# Reading a nanobody's grip on a UspA domain protein

## The surface under the binder

Picture the target as strands flanked by helices. The binder covers the end of one helix, part of a second helix, and the strand edge between them. Much of this surface is acidic, with glutamates spread across it, but there are also a few basic side chains and a greasy, aromatic patch. The target is a UspA domain protein from Halobacteriales, and the binder is a nanobody, a single antibody domain that makes contact mainly through three loops: CDR1, CDR2 and CDR3.

Target sequence: MYDRVLVPTDGSEGTNEAVTHAIDIAEQYGATLHTLYVVESTRSNETPDDDPLHRVQEAGQKAVDRIVKRAQDAGVTSVEATVTRGVPATEILTYVTEMEIDIAVMATAGRSGESRDLLGSISESVVRESPVPVLLVNVGEAV

Starting binder sequence: QVQLVESGGGLVQPGRSLRLSCAASGYTSRLFRMAWYRQAPGKQRELVASITYRGSTNYADSVKGRFTISRDNGKNTVYLQMNSLKPEDTAVYYCNVNNWFYWGQGTQVTVSS

The two are predicted to dock like this:
Amino acid sequence: MYDRVLVPTDGSEGTNEAVTHAIDIAEQYGATLHTLYVVESTRSNETPDDDPLHRVQEAGQKAVDRIVKRAQDAGVTSVEATVTRGVPATEILTYVTEMEIDIAVMATAGRSGESRDLLGSISESVVRESPVPVLLVNVGEAV
Amino acid sequence: QVQLVESGGGLVQPGRSLRLSCAASGYTSRLFRMAWYRQAPGKQRELVASITYRGSTNYADSVKGRFTISRDNGKNTVYLQMNSLKPEDTAVYYCNVNNWFYWGQGTQVTVSS
């Protein structure tokens, strides 16, 4: 049923349960797991000599690399990782279409901190526009 | 360590053509989107063209119909075919992947008599 499973991540603990579910689905179906980190580009203007987004890009790469290792350790043999920059919901929806994703697995947002607020609006936007099933995984402050 | 190596620039007369290429190496992330930017003296860097993994393209209005972006996923290479070049196209051209923040040296394109 599923050949390609997407789990977006922002590197936070709030996505851990969604990642667990995505890995389990990918392993059970023999699917390719795709993980995507989107470096958000809509924050305040940066000067040419200021590169805080480079550090976020490196953190995003480390976040997806951790997911790749978790998936491989769990028996998923085909894993694709991507770090890109843009508007998160837009980039996720484009990725779903361009990489022919069959199901997206996303954390729901609880309001527990700054990073979790962004995940809530992102998942709502993706659900409204997704051409494929979206599995929403509830997350609370206590994991 | 990701490396981006642009090539194919030069000095040409108006109305002529150039083909730029950019090879990407040393990456662990999929090259989902590849793009060309340019920066003219005294101007901000601007998007010229972009292409996704499946080939969807976007072009700046100033180059539509004259420039064509393409990619070879097997070689991780992006190309820019620049036809009907104008003096306004004079700039340093940079390639970019996944809208990342680091840039290579670029390749100079100069269009003048």

Numbers simply count along each chain. Everything here is computed, not measured: the structures are models, and each call on binding rests on how a structure prediction model judged the interface.

In the starting model, binder R30 and R33 in CDR1 form salt bridges with target E80 and E91. F32 lies against target T82, T94, Y95 and M99. In CDR2, R54 meets E98 and E100, while CDR3 runs along V83, T84 and R85 and reaches L53 and Q57. Each mutant below is compared with the parent sequence, meaning the best design so far.

## CDR2 at the acidic helix end

The first mutant carries T28N and R54E. In the parent sequence, T28 hydrogen-bonds to target Q61. R54 makes a backbone hydrogen bond to E98, rests against E98 and E100, and forms a salt bridge with E100. With T28N and R54E, the binder is predicted to bind the target far less tightly. The model finds no reliable placement for either new side chain, so there are no contacts to read. A likely factor is charge: E54 puts a negative group where the target already has two. The parent sequence stands.

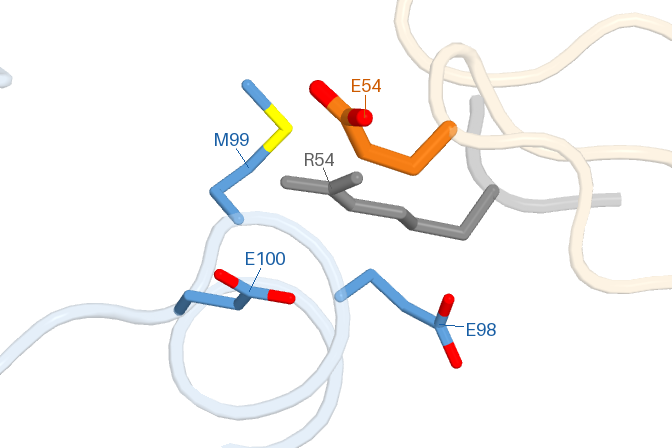
Close-up of R54E near target E98, M99 and E100, with the old side chain in gray, the new one in orange and the target's residues in blue. In every panel, a dashed line is a polar contact in that particular model; only those that persist from model to model count as bonds in the text.

## The tip of CDR3

Next come F101V and Y102N. F101 sits against target L53 and R85, with a backbone hydrogen bond to Q57; Y102 only brushes H54 and Q57. Incorporating this pair is predicted to leave affinity about the same. V101 keeps the backbone bond to Q57 and now rests on P48, D49 and H54, while N102 hydrogen-bonds to Q57. Perhaps the new polar contact offsets the smaller side chain at 101. The parent sequence stays as it was.

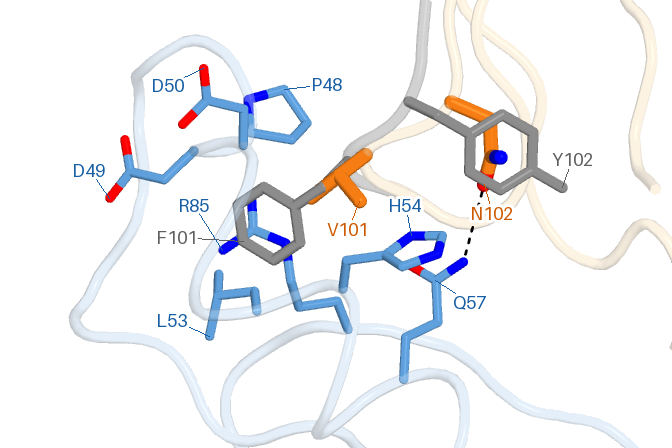
Close-up of F101V and Y102N, with target P48, D49, D50, L53, H54, Q57 and R85 drawn.

## Back to CDR2, with CDR1 alongside

The next mutant combines Y53H and R54L. Y53 lies against target M99, and R54 has the E98 and E100 contacts we have just met. Y53H and R54L, applied to this binder, yield a looser predicted binder of the target. H53 still touches M99, and L54 still touches E98 and E100, but the salt bridge and the backbone hydrogen bond at 54 are gone. Leucine has no charge to offer two glutamates, which may be the main cost, though H53 could contribute. The parent sequence is kept.

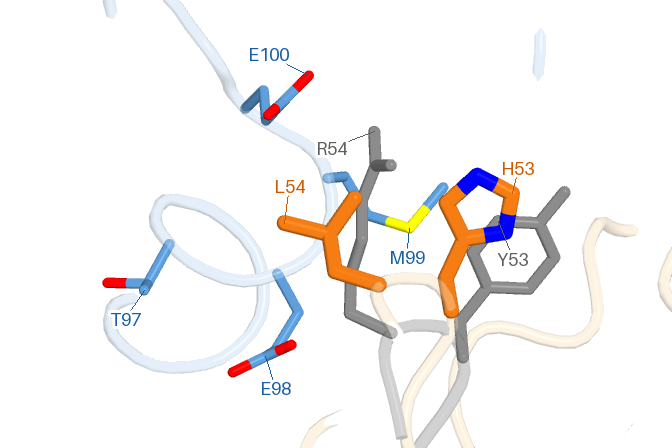
Close-up of R54L and Y53H beside target T97, E98, M99 and E100.

Now R30E with R54K. R30 pairs with target E80 and leans on M99; R54 is as before. Adding both mutations should, by prediction, make binding weaker. K54 holds on to its backbone bond to E98 and its salt bridge with E100. E30 still leans on M99, but now sits near E80 with the same charge. That repulsion is the likelier problem, although the pair is never split. Neither mutation is carried forward.

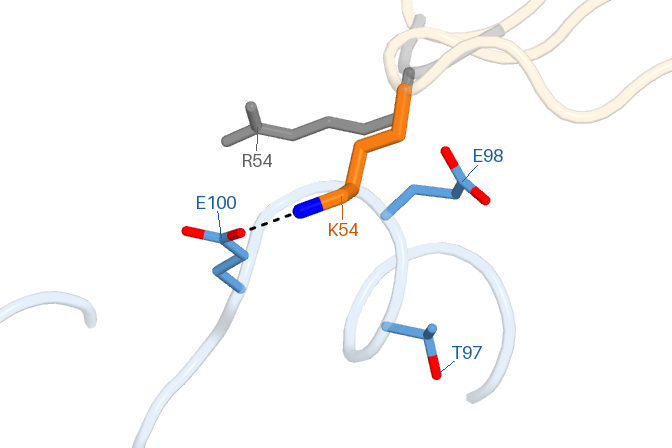
Close-up of R54K with target T97, E98 and E100.

The next pair is R54Y and S56G. R54 again brings its bonds to E98 and E100, while S56 just grazes E98. This mutant is expected to bind far more weakly than the parent sequence. Neither new residue gets a dependable placement. Tyrosine lacks arginine's positive charge, which fits the direction of the result, but the contacts can't tell us why the fall is so large. The parent sequence remains.

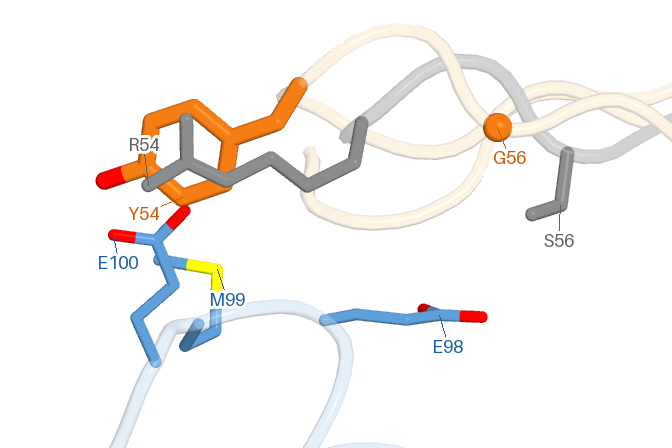
Close-up of R54Y and S56G near target E98, M99 and E100.

## CDR1 along the strand edge

Here the mutations are S29A and R30S. S29 makes light contact with target A81, T82 and V83, and R30 has its salt bridge with E80 and its contact with M99. With S29A and R30S, the binder is predicted to bind less tightly. A29 now rests on T82. S30 hydrogen-bonds to E80, adds a backbone bond to T82 and still touches M99; elsewhere, F101 gains H54. A neutral hydrogen bond probably replaces a salt bridge poorly. The parent sequence holds.

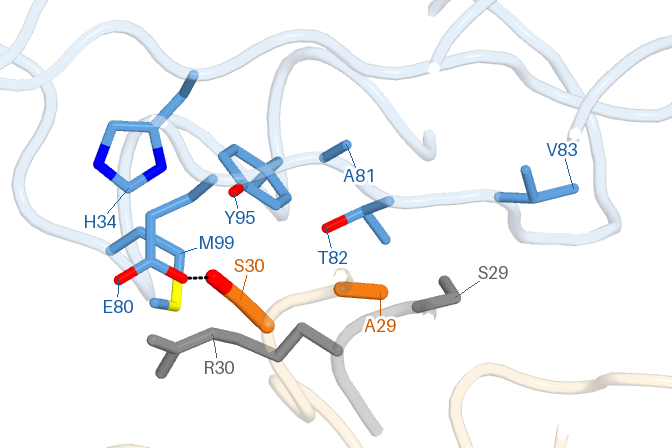
Close-up of R30S and S29A, with target H34, E80, A81, T82, V83, Y95 and M99 drawn.

The following mutant joins S29T to S56D. Both serines begin with only light contacts, S29 at A81, T82 and V83, and S56 at E98. Incorporating the two is predicted to reduce affinity. That may surprise you, because the T29 side chain now hydrogen-bonds to the backbone of A81 and V83, T28 bonds to D65, R33 bonds to T84, and Y102 reaches H54. But D56 sits close to E98, acid beside acid, and that may outweigh the gains. The parent sequence is unchanged.

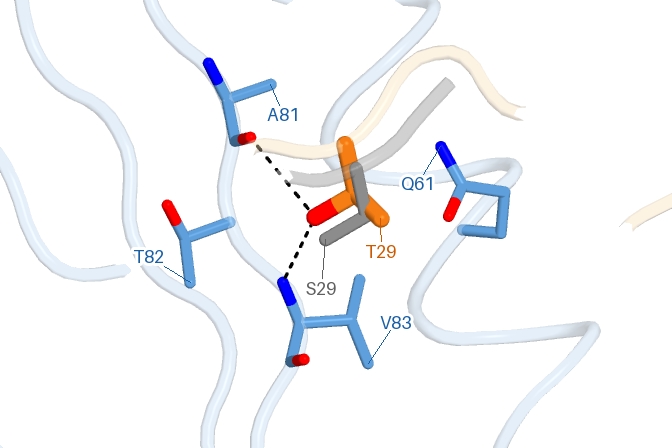
Close-up of S29T with target Q61, A81, T82 and V83.

## Where CDR1 and CDR2 share the helix

Next, L31I and R54K. L31 has no steady contact with the target, and R54 still holds E98 and E100. Applied to this binder, L31I and R54K yield a tighter predicted binder. I31 makes no steady contact either. K54 keeps its backbone bond and its contact with E98 but loses E100. R30 now rests on E80 with R4, a like charge, nearby, while F101 trades R85 for H54. These contacts don't explain the gain. Both mutations are carried forward, so the parent sequence now has I31 and K54.

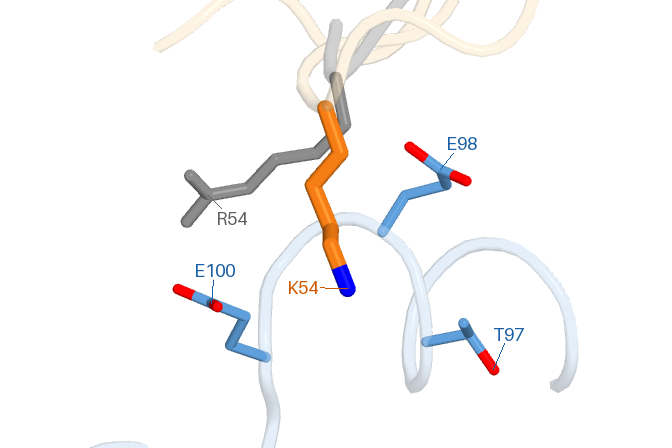
Close-up of R54K with target T97, E98 and E100, in the mutant that also carries L31I.

On this new parent sequence come Y53R and Y102A. Y53 lies against M99; Y102 has no steady contact. Adding the pair should make binding weaker, according to the prediction. R53 hydrogen-bonds to E98 through its own backbone, and its side chain bonds to the backbone of E98, yet it no longer touches M99. Nearby, S29 loses E80 and A81, while F101 gains V39 and R85. Losing tyrosine's aromatic contact with M99 may matter more than the new polar bonds. Both mutations are dropped.

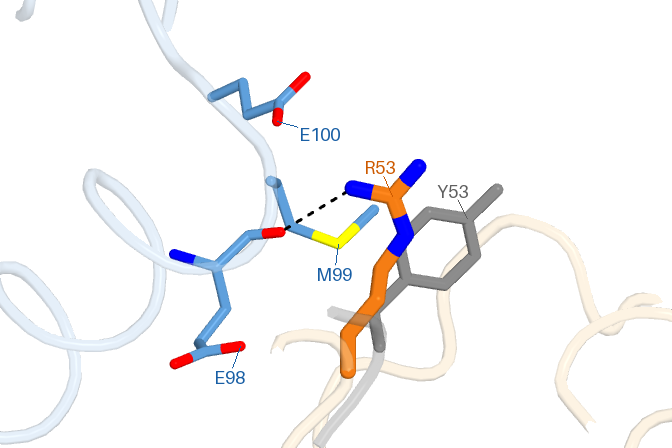
Close-up of Y53R near target E98, M99 and E100.

The next mutant has F32S and G55K. F32 covers T94, Y95, E98 and M99, while G55 only grazes E98. The prediction is for much weaker binding than the parent sequence. Neither new residue is placed with confidence. Serine is small and polar, so it probably can't replace phenylalanine's greasy contact with Y95 and M99; the part played by K55 stays open. The parent sequence survives.

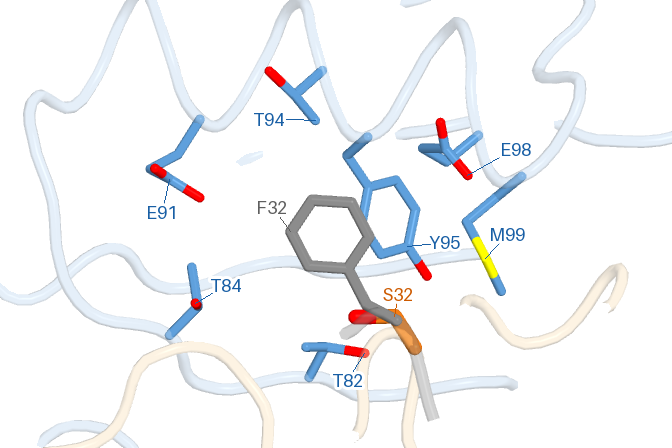
Close-up of F32S, with target T82, T84, E91, T94, Y95, E98 and M99 drawn.

## CDR3 beside R85

Now N99A and F101V. N99 rests on target R85, and F101 on H54 and Q57. With these mutations, the binder appears, in the model, to bind the target more tightly. A99 gains a backbone-to-backbone hydrogen bond with V83 and touches V83, T84 and R85. V101 keeps H54 and Q57. K54 regains E100, though R30 loses its E80 contacts and S29 its bond to the A81 backbone. Small alanine may suit a close approach to the strand, but the two mutations are not separated. Both are carried forward, joining I31 and K54.

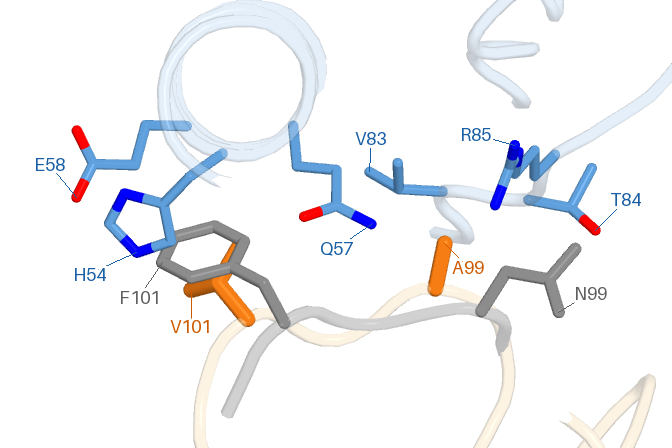
Close-up of F101V and N99A, with the old binder laid onto the new pose and target H54, Q57, E58, V83, T84 and R85 drawn.

## Around Y95 and M99

The next pair is F32Y and Y53I. F32 touches T82, T84, T94, Y95, E98 and M99; Y53 makes a backbone bond to E98 and lies against M99. Incorporating them is predicted to reduce affinity. Y32 keeps every contact and adds a hydrogen bond to E91. I53 touches E98 and M99 but loses the backbone bond. The loss at 53, of both that bond and the aromatic ring, is the more visible cost. The parent sequence stays.

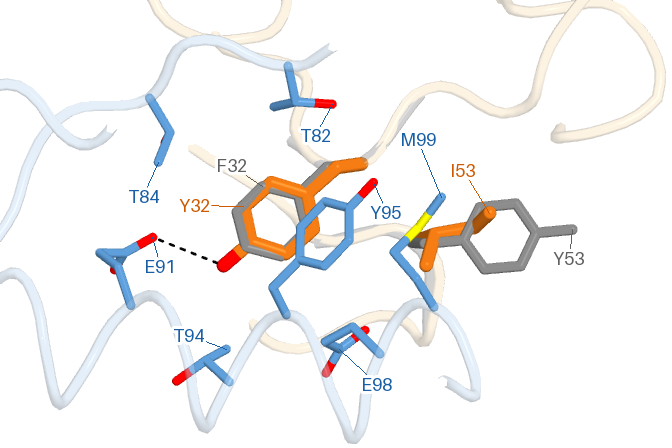
Close-up of F32Y and Y53I, with target T82, T84, E91, T94, Y95, E98 and M99 drawn.

F32Y returns, this time with R30L. In the current parent sequence, R30 forms a salt bridge with E100, its side chain bonds to the backbone of M99, and R4 is close by. F32 is as just described. This combination yields a much looser predicted binder. L30 has a backbone bond to E80 and touches E80 and M99; Y32 loses T82 and T84. Leucine can't form a salt bridge, which is a plausible reason. Neither mutation stays.

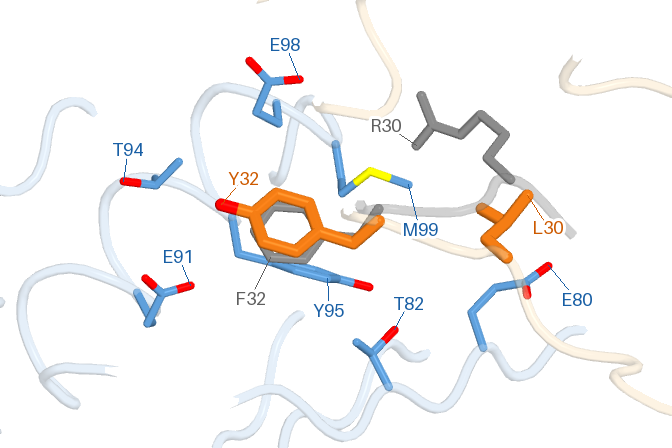
Close-up of F32Y and R30L near target E80, T82, E91, T94, Y95, E98 and M99.

## Both sides of the footprint

The next mutant pairs F32L in CDR1 with V101T in CDR3. F32 has its broad set of contacts, from T82 to M99, and V101 touches H54 and Q57. Adding both should make binding tighter, by prediction. The whole pose shifts. L32 keeps only Y95, E98 and M99. T101 touches P48, L53, H54 and Q57, with side-chain hydrogen bonds to H54 and Q57 and a backbone bond to Q57. R30 regains its salt bridge with E80. Threonine, small and polar, seems to suit this mixed pocket, though F32L may also help. Both mutations join the parent sequence.

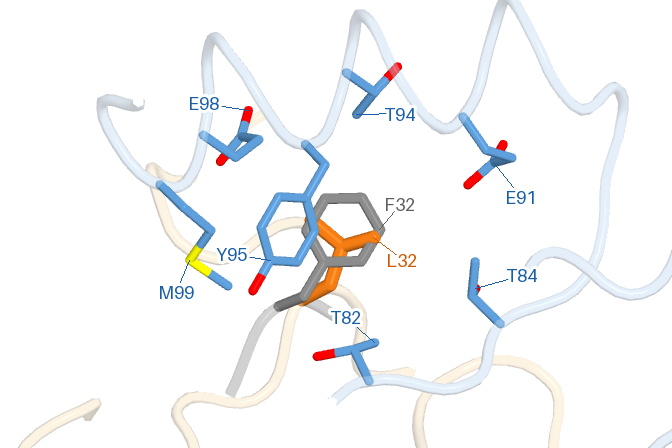
Close-up of F32L with target T82, T84, E91, T94, Y95, E98 and M99.

Then R30F with A99S. R30 has its salt bridge and backbone bond to E80, touches M99 and sits near R4; A99 rests on R85. This mutant is predicted to bind far more weakly than the parent sequence. F30 keeps only M99, and S99 still touches R85. W100 gains a bond to the backbone of V83, but S29 loses E80 and L32 loses M99. The missing charge opposite E80 is the likeliest reason. The parent sequence stands.

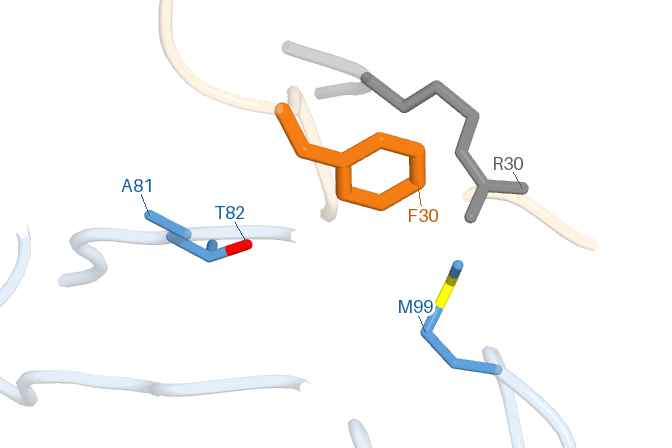
Close-up of R30F, with the old binder laid onto the new pose and target A81, T82 and M99 drawn.

## The design that remains

The best design carries L31I, F32L, R54K, N99A and F101T, and is predicted to bind far more tightly than the starting binder.

Final binder sequence: QVQLVESGGGLVQPGRSLRLSCAASGYTSRILRMAWYRQAPGKQRELVASITYKGSTNYADSVKGRFTISRDNGKNTVYLQMNSLKPEDTAVYYCNVNAWTYWGQGTQVTVSS

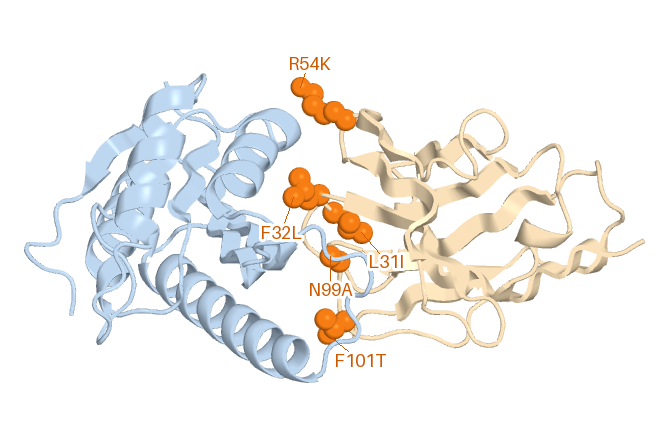
The whole final complex, with the target in pale blue, the binder in pale orange and the side chains that differ from the start as orange spheres.

## What this target wants from a binder

The predictions favor positive charge opposite the acids. At 30, arginine is the one to keep: glutamate, serine, leucine and phenylalanine all come out worse, though always with a partner mutation. At 54, arginine and lysine both appear in favored designs, while glutamate, leucine and tyrosine all sit in weaker ones. R33 facing E91 is never changed, so its worth is untested.

Near M99, the predictions favor tyrosine at 53 over histidine, arginine or isoleucine. At 32 they favor a greasy side chain: phenylalanine and leucine both serve, serine does badly, and tyrosine appears only in losing pairs. In CDR3, small residues look welcome, with alanine at 99 and threonine at 101, where hydrogen bonds to H54 and Q57 come with close contact.

Above all, avoid adding acids beside E80, E98 or E100. All three mutants that do so are predicted to be worse, even when other contacts improve. Since most mutations arrive in pairs, treat these as leanings. Whether any of these designs really binds is still unknown.